The target is a YokE-like PH domain-containing protein from Bacillota.

Target sequence: MIINFFETAEGLDKRAVQGGIYHVELLKKGEEQAISLYIGESVWIIERCGIHLYAFFENPSYFGLTKIDLEDDSLILKFSFREKIEGKKSVLSIGKYKEAELRYIKEDNPITQLSTSDNQIRNIDEKVRRVQDEMKKFGFR

Starting minibinder sequence: NDKKKRSKKIVEQMLKIIKRLIDEMKDYNIYSKTLIITLLKILNAISKIYKLDEEEKKIIKNLTKELKKLLKEIEKQ

Folding the sequences together gives this model.
């Protein structure tokens, strides 16, 4: 598996050092469609995604993937910037982060999250089933 | 043998990402104790999960030293 961690042609995406919405996707080389895995928010996107990266590295089931998927170099786990949220997260601005996050959850339909919340699916077997079924649907397997 | 080769590719990518994140913290002069600790945990997990050659061990040792230095600098402020 290849990990694309905020990569651009010019290096690390500078937008990821600030606050906003980020996207975690599964791609396959030669396929046009992406599988949306997770939408999240942070005042420091790189910090939050570093935590996700550690959780995934300990157990690929964190994003519904398997050990076999880790050995497949045609698969790409992509972390990317989605939208900038102005200002630092505060009591007055916390609503902007949550509102934008929920909007993108509805738009992108990330399959490791509930459709009405930022919560990741707690049942590991269900999360793995959803991701593996979507991979079959899109011909990633 | 093929599994060791593929496992080394993911280790190489992880080490590059960790180095890039260290450089970004320095570039923007923005340090997170949480991120530094998380990167140290990733380096430790790599050492436990994968069979490393001497070059990879040296890289991990140097990155660990750099992260610990950054952590100490944050605690002085």
């Amino acid at each position: 598996m290849i990990i694309n961690f905020f990569e651009t042609a010019e290096g690390l995406d500078k937008r990821a050092v600030q606050g906003g919405i980020y996207h975690v996707e599964l791609l396959k080389k030669g396929e046009e469609q992406a599988i949306s895995l997770y939408i999240g928010e942070s005042v420091w996107i790189i910090e939050r995604c570093g935590i996700h990266l550690y959780a995934f590295f300990e157990n690929p089931s964190y994003f519904g993937l398997t050990k076999i998927d880790l050995e497949d170099d045609s698969l790409i786990l992509k972390f990317s910037f989605r939208e900038k949220i102005e200002g630092k997260k505060s009591v007055l601005s916390i609503g902007k982060y949550k509102e934008a996050e929920l909007r993108y959850i509805k738009e992108d339909n990330p399959i490791t999250q509930l459709s009405t919340s930022d919560n990741q699916i707690r049942n590991i077997d269900e999360k793995v089933r959803r991701v593996q079924d979507e991979m079959k649907k899109f011909g990633f397997r | 043998n093929d599994k060791k080769k593929r496992s080394k590719k993911i280790v190489e990518q992880m080490l590059k990402i960790i180095k890039r994140l260290i450089d970004e913290m320095k570039d923007y002069n923005i340090y997170s104790k949480t991120l530094i600790i998380t990167l140290l945990k990733i380096l430790n997990a790599i050492s436990k999960i994968y069979k490393l050659d001497e070059e990879e061990k040296k890289i991990i040792k140097n990155l660990t030293k750099e992260l610990k230095k950054l952590l100490k600098e944050i605690e002085k402020q």

All structures and binding effects here are computed predictions that experiments have yet to confirm.

Problem: Step 1 applies p.Leu21Phe + p.Tyr28Lys to the starting binder's first helix, where Leu21 rests against target Phe5 and Tyr28 grazes target Lys14. What happens?

Solution: Predicted affinity is lower, and the binder has no reliable placement. Phenylalanine may crowd target Phe5, or lysine may repel target Lys14. The starting design remains the current lead.

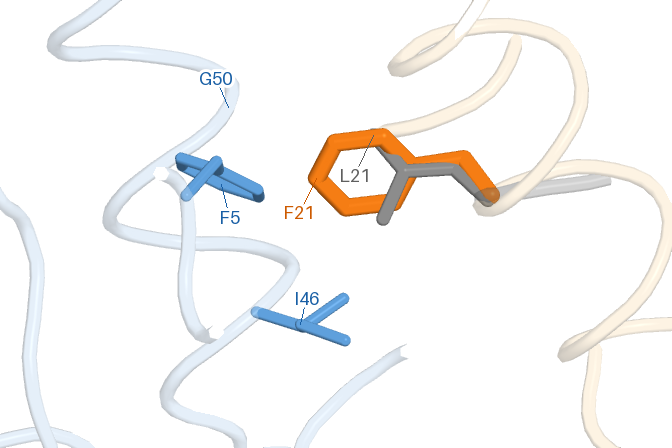
The p.Leu21Phe edit near target Phe5, Ile46 and Gly50, with the old side chain gray, the new one orange and target residues blue. In every panel, a dashed line is a polar contact in that particular model; the text follows the consensus of the predictions, so the two can differ.

Problem: Binder Arg20, in helix 1, forms a salt bridge with target Glu7 and leans on target Leu12. How does p.Arg20Lys fare in step 2?

Solution: It is predicted to be tolerated, without gain, and is not kept. Lysine preserves the bridge but loses the Leu12 contact, suggesting that charge matters more here.

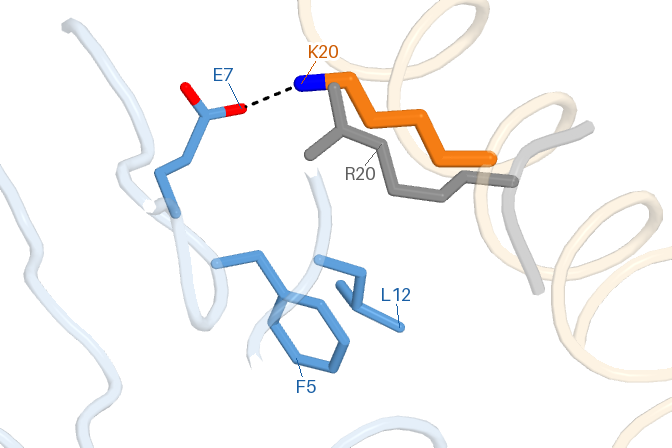
The p.Arg20Lys edit with target Phe5, Glu7 and Leu12.

Problem: Step 3 combines p.Met14Arg + p.Tyr31Ile + p.Ile46Trp. Binder Met14 (helix 1) meets target Leu53 and Phe57, loop residue Tyr31 skims target Trp44, and binder Ile46 (helix 2) touches Phe57. What follows?

Solution: The set is predicted to destabilize the complex severely and is dropped. No dependable binding mode emerges. A charge in a nonpolar patch and a bulky tryptophan are both plausible causes.

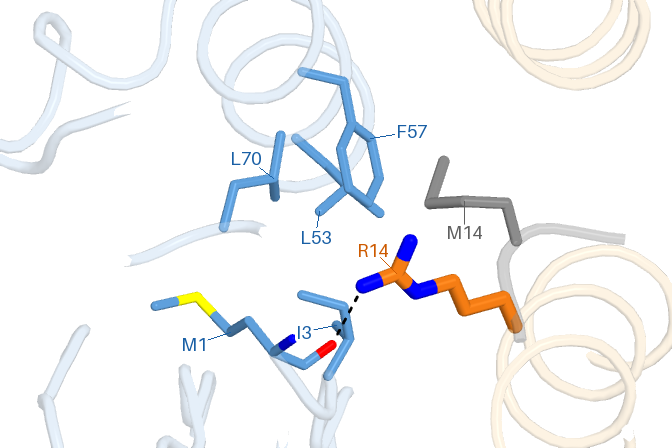
The p.Met14Arg edit amid target Met1, Ile3, Leu53, Phe57 and Leu70.

Problem: Binder Leu35, in helix 2, lies against target Glu47. What does p.Leu35Ser do in step 4?

Solution: Predicted affinity is lower, the binder's position becomes uncertain, and leucine stays. A short polar side chain probably cannot replace its nonpolar bulk against the target helix.

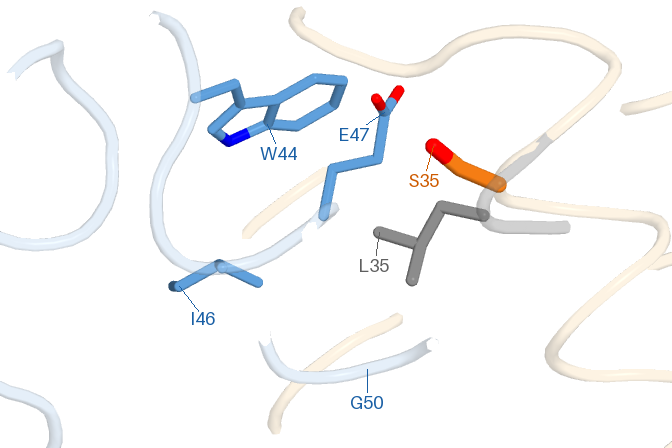
The p.Leu35Ser variant overlaid on the earlier pose, with target Trp44, Ile46, Glu47 and Gly50.

Problem: Step 5 makes p.Ile42Met in helix 2, where binder Ile42 contacts target Tyr54. What is the effect?

Solution: The edit is predicted to be advantageous and enters the current lead. Methionine still contacts Tyr54, so the contacts leave the gain unexplained, though a flexible, unbranched chain may fit the ring better.

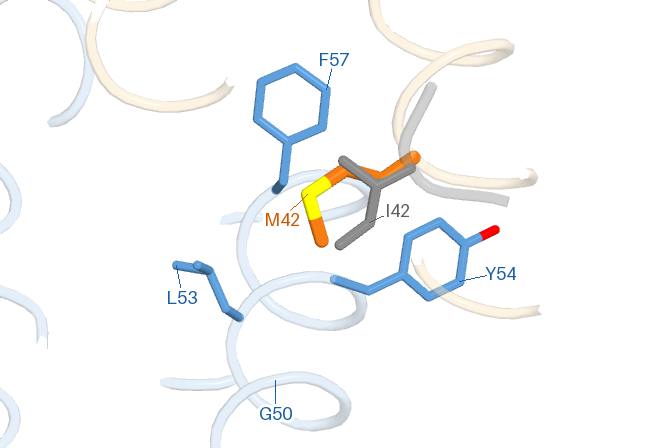
The p.Ile42Met edit with target Gly50, Leu53, Tyr54 and Phe57.

Problem: Binder Gln13, in helix 1, touches target Ile2 and hydrogen-bonds to the backbone of target Ile3. How does step 6, p.Gln13Ile, compare with the current lead?

Solution: Predicted affinity is much lower, so glutamine stays. The complex cannot be modelled with confidence. Isoleucine's side chain cannot hydrogen-bond and probably leaves the target strand's backbone without a partner.

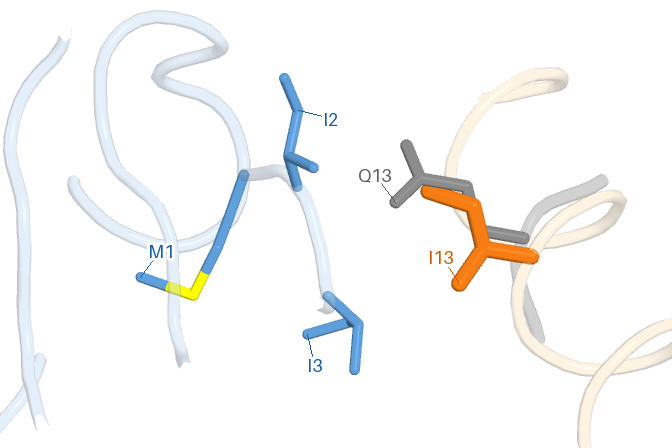
The p.Gln13Ile edit beside target Met1, Ile2 and Ile3.

Problem: Binder loop residue Tyr31 only brushes target Trp44. What comes of p.Tyr31Met in step 7?

Solution: Predicted affinity is essentially unchanged, and the edit is set aside. Methionine makes equally faint contact, suggesting a peripheral position. Elsewhere, binder Gln13 adds a hydrogen bond to the backbone of target Met1.

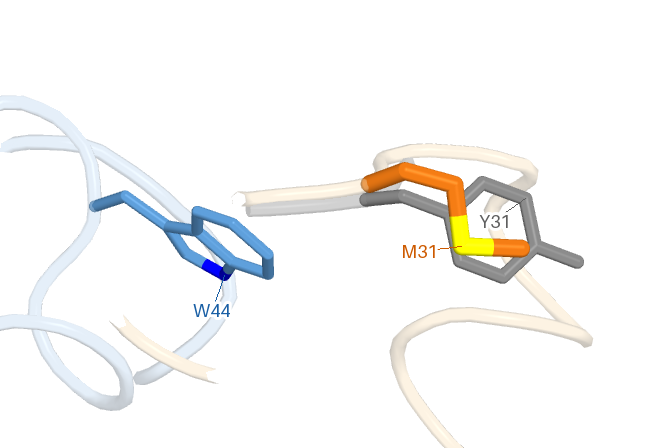
The p.Tyr31Met edit near target Trp44.

Problem: Step 8 makes p.Gln13Leu, replacing the binder glutamine that touches target Ile2 and bonds to the Ile3 backbone. What results?

Solution: The edit is predicted to be highly damaging and is discarded. Again no trustworthy pose appears. With two differently branched nonpolar residues behaving alike, the missing hydrogen bond is the likely cause.

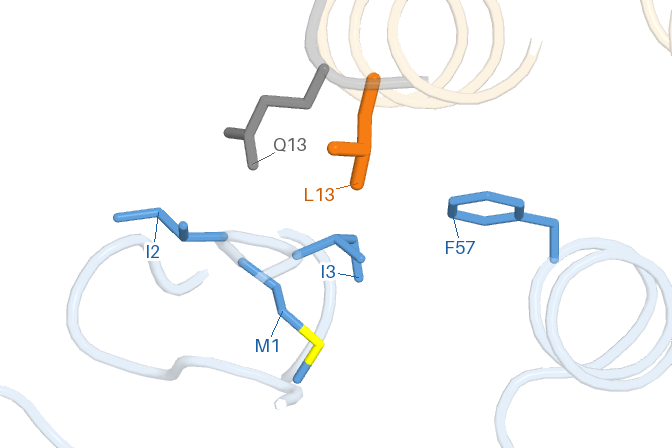
The p.Gln13Leu edit with target Met1, Ile2, Ile3 and Phe57.

Problem: Arg6, in the binder's N-terminal loop, just reaches target Glu71. Does p.Arg6His matter in step 9?

Solution: The change is predicted to be neutral and is not retained. Histidine has no lasting target contact, so arginine probably contributed little. Binder Lys9 now meets target Ile2, Gln13 bonds to the target's Met1 backbone, and Ile49 meets target Phe57, without net benefit.

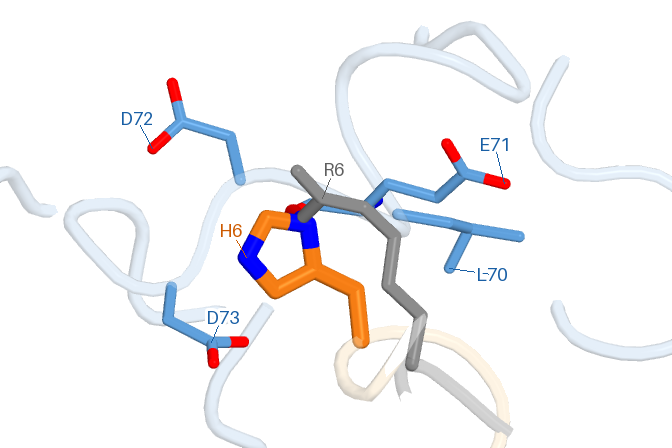
The p.Arg6His edit near target Leu70, Glu71, Asp72 and Asp73.

Problem: Step 10 makes p.Gln13Ser, at the binder residue that contacts target Ile2 and the Ile3 backbone. What do you expect?

Solution: Predicted affinity is much higher, and this variant becomes the current lead. Serine keeps the hydrogen bond and nestles against Ile3. Binder Ile10 gains a backbone-to-backbone hydrogen bond with target Met1, Lys9 meets target Ile2, and Glu24 forms a salt bridge with target Lys14. Serine probably lets the helix approach more closely while supplying the polar group that isoleucine and leucine lack.

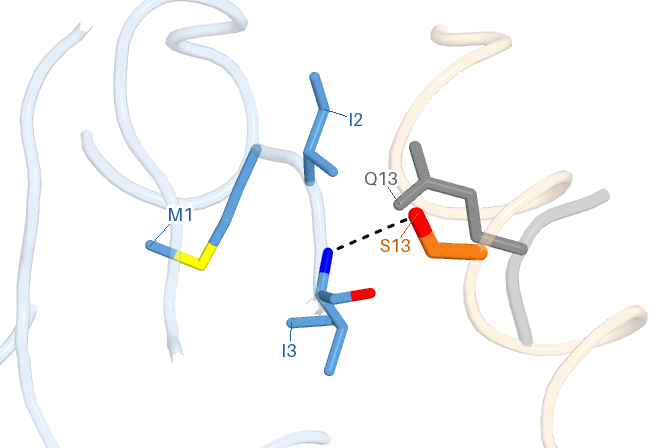
The p.Gln13Ser edit beside target Met1, Ile2 and Ile3.

Problem: Step 11 combines p.Ile17Thr + p.Arg20Thr + p.Leu35Asn. In helix 1, binder Ile17 contacts target Ile3, Phe5 and Leu53, and Arg20 pairs with target Glu7. In helix 2, Leu35 covers target Glu47 and Gly50. What happens?

Solution: Together they are predicted to destabilize the complex greatly, and none is kept. The binder finds no convincing placement. Lost nonpolar surface and the lost charge may both contribute.

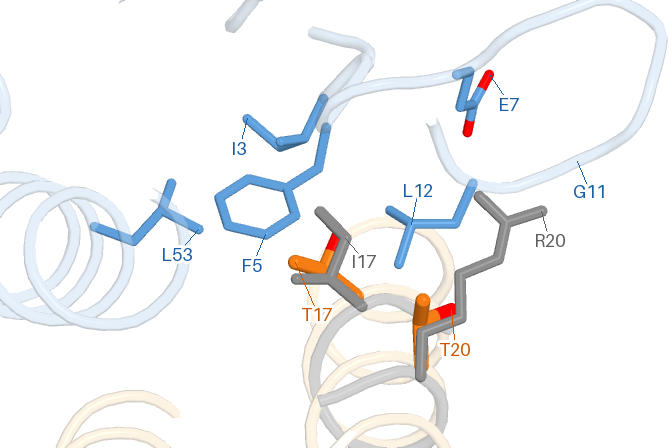
The p.Ile17Thr + p.Arg20Thr edits with target Ile3, Phe5, Glu7, Gly11, Leu12 and Leu53.

Problem: Binder Ile10 (helix 1) touches target Ile3 and Phe57 and shares a backbone hydrogen bond with target Met1, while loop residue Tyr31 grazes target Trp44. How does step 12, p.Ile10Leu + p.Tyr31Leu, fare?

Solution: The pair is predicted to be tolerated, leaving the current lead in place. Leu10 keeps those contacts and adds target Leu70, while Leu31 makes no persistent contact. Binder Arg20 gains target Gly11, but Glu24 loses target Ile46 and Leu35 loses target Gly50. Gains and losses may cancel.

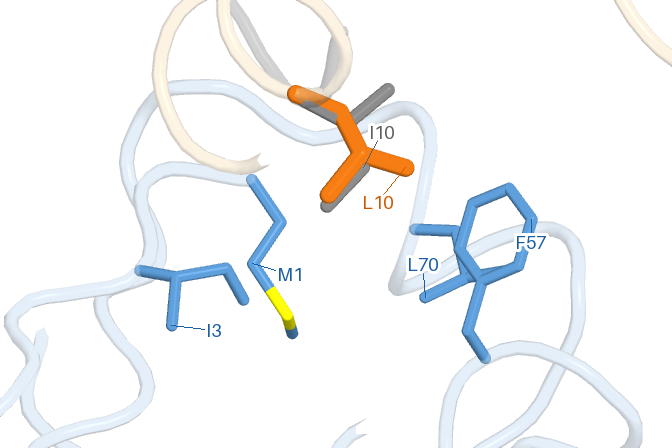
The p.Ile10Leu edit of step 12 with target Met1, Ile3, Phe57 and Leu70.

Problem: Step 13 makes p.Ile10Leu + p.Ala45Gly. Binder Ile10 contacts target Met1, Ile3 and Phe57, and Ala45, in helix 2, also rests on Phe57. What is the outcome?

Solution: The pair is predicted to stabilize the complex, and both edits join the current lead. Leu10 holds Met1 and Ile3 but trades Phe57 for target Leu70. Gly45 hardly reaches Phe57, and binder Tyr50 loses a hydrogen bond to target Glu71. Extra room around Phe57 may help, but neither edit is tested alone.

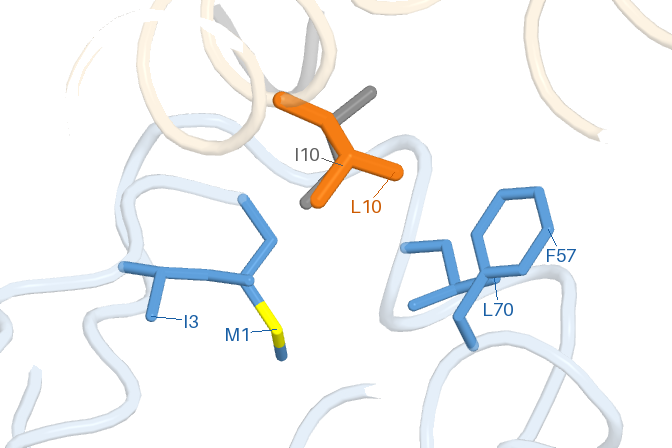
The p.Ile10Leu edit of step 13 with target Met1, Ile3, Phe57 and Leu70.

Problem: Binder Asp27, in helix 1, has no regular partner on the target. What does p.Asp27Glu do in step 14?

Solution: Predicted affinity stays about level, and aspartate remains. The longer glutamate forms a salt bridge with target Lys14, but a peripheral charge pair may be worth little in water.

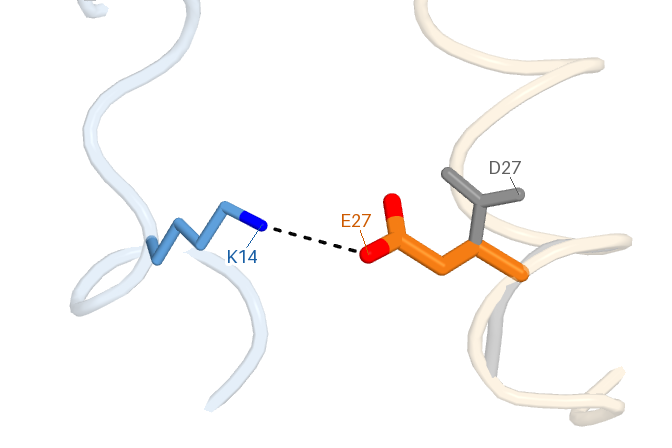
The p.Asp27Glu edit with target Lys14.

Problem: Step 15 combines p.Arg6Phe + p.Ser32Ala + p.Ile49Val. In the binder's loops, Arg6 skims target Glu71, and Ser32 touches target Trp44 and hydrogen-bonds to target Glu47. Ile49, in helix 2, meets target Phe57. What follows?

Solution: Predicted affinity is far lower, and the set is dropped. Phe6 reaches target Phe57 and Leu70, Val49 keeps Phe57, and binder Leu10 settles against target Met1. However, Ala32 loses Glu47 and only brushes Trp44, while binder Glu24 and Met25 lose target Ile46 and Trp44, respectively. The missing hydroxyl is a likely but unproven cause.

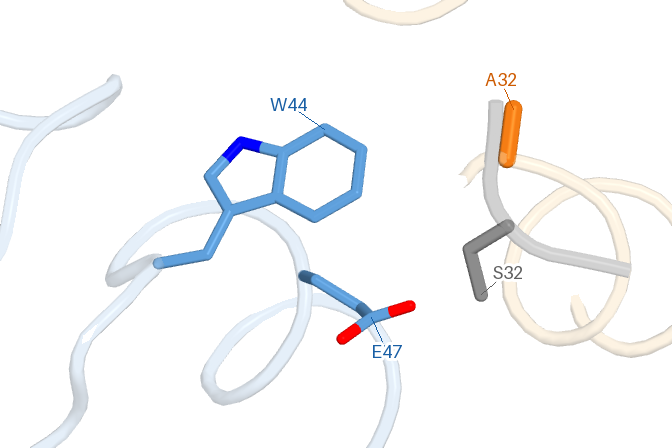
The p.Ser32Ala edit with target Trp44 and Glu47.

Problem: Step 16 makes p.Ser7Asp + p.Met14Leu + p.Glu24Thr. Binder loop residue Ser7 hydrogen-bonds to target Asp73 and the Met1 backbone. In helix 1, Met14 contacts target Ile3, Leu53 and Phe57, and Glu24 contacts target Leu12 and Ile46. What results?

Solution: The combination is predicted to be advantageous and becomes the current lead. Leu14 and Thr24 keep their predecessors' partners, while Asp7 loses both hydrogen bonds and sits near the like-charged Asp73. Binder Lys5 gains a salt bridge with target Glu71, and Met25 loses target Trp44. These mixed changes do not clearly explain the gain.

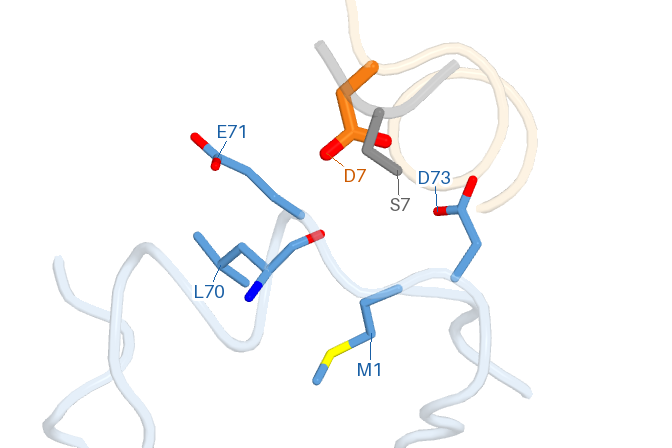
The p.Ser7Asp edit with target Met1, Leu70, Glu71 and Asp73.

Problem: In helix 1, binder Lys9 lies against target Asp73, Lys16 forms a salt bridge with target Glu7, and Thr24 touches target Leu12 and Ile46. How does step 17, p.Lys9Met + p.Lys16Tyr + p.Thr24Met, fare?

Solution: The set is predicted to be damaging and is not adopted. Met9 adds target Ile2, Tyr16 scarcely reaches Glu7, Met24 trades Ile46 for target Val17, and binder Arg20 gains Leu12. Binder Leu10 and Ser13 lose their hydrogen bonds to the target backbone. The lost polar interactions probably outweigh the added nonpolar ones.

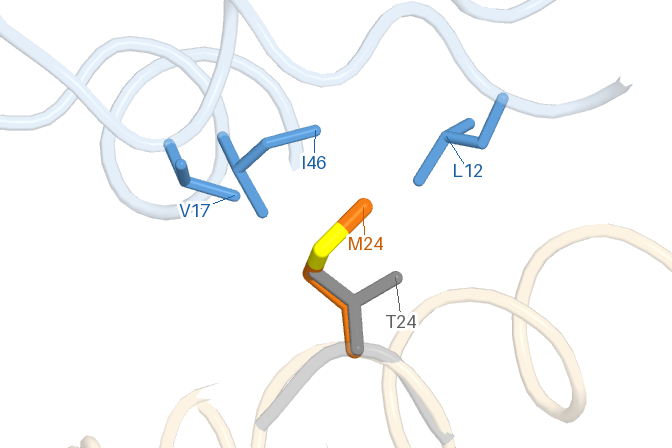
The p.Thr24Met edit with target Leu12, Val17 and Ile46.

Problem: Step 18 pairs p.Leu14Asn + p.Lys41Asn. Binder Leu14 sits among target Ile3, Leu53 and Phe57, and Lys41, in helix 2, lies along target Tyr54. What happens?

Solution: Predicted affinity is sharply lower, so neither edit is kept. Asn41 still meets Tyr54, but Asn14 retains only a faint contact with Phe57. Binder Lys5 loses its salt bridge, and Leu10 and Ser13 their hydrogen bonds to the target backbone. A polar residue in the nonpolar patch is the likelier cause, consistent with step 3.

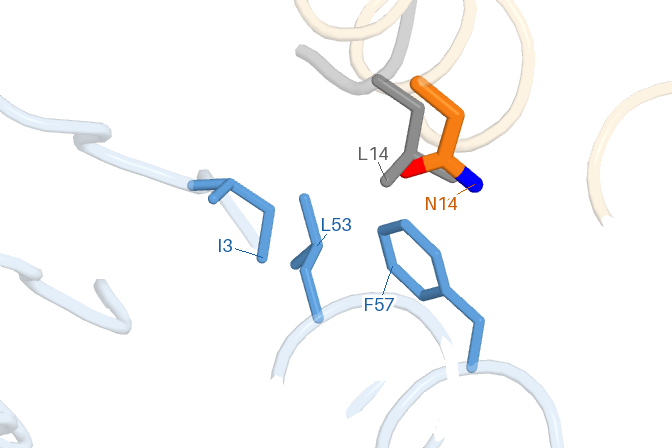
The p.Leu14Asn edit with target Ile3, Leu53 and Phe57.

Problem: In the loop between the binder's helices, Ile30 and Ser32 both touch target Trp44, and Ser32 hydrogen-bonds to target Glu47. What does p.Ile30Phe + p.Ser32Val do in step 19?

Solution: The pair is predicted to destabilize the complex strongly and is discarded. No reliable pose remains. As in step 15, the serine hydroxyl is gone, though phenylalanine may also crowd Trp44.

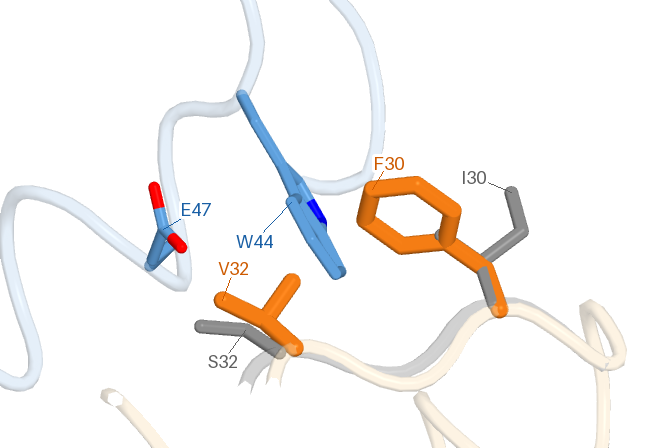
The p.Ile30Phe + p.Ser32Val variant overlaid on the earlier pose, with target Trp44 and Glu47.

The best design comes from step 16 and carries p.Ser7Asp + p.Ile10Leu + p.Gln13Ser + p.Met14Leu + p.Glu24Thr + p.Ile42Met + p.Ala45Gly. Its predicted affinity is far higher than the starting binder's, and its interface is modelled with confidence.

Final sequence: NDKKKRDKKLVESLLKIIKRLIDTMKDYNIYSKTLIITLLKMLNGISKIYKLDEEEKKIIKNLTKELKKLLKEIEKQ

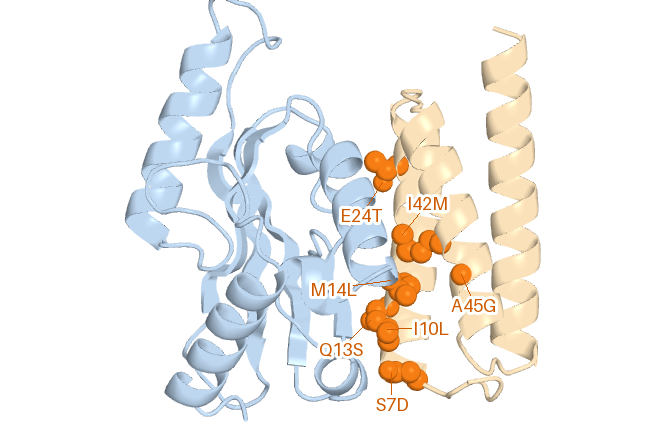
The final complex, with the target pale blue, the binder pale orange and side chains that differ from the start as orange spheres.

Against this target, the predictions favor a small hydrogen-bonding residue at binder position 13, facing the backbone of target Ile3. They favor nonpolar side chains at binder positions 10, 14, 17 and 21, covering target Ile3, Phe5, Leu53, Phe57 and Leu70. In helix 2, they favor leucine at 35 against target Glu47 and Gly50, and methionine at 42 against target Leu53, Tyr54 and Phe57.

Around this core, the favored designs keep binder Ile30 on target Trp44, Ser32 bonded to target Glu47, and positive charges at binder positions 16 and 20 near target Glu7. Binder positions 6, 27 and 31 appear more permissive. The predictions argue against large nonpolar residues at binder position 13 and a small polar one at 35. Less directly, because those edits come in combinations, they also disfavor polar or charged residues at 14 and 17, and loss of the hydroxyl at 32.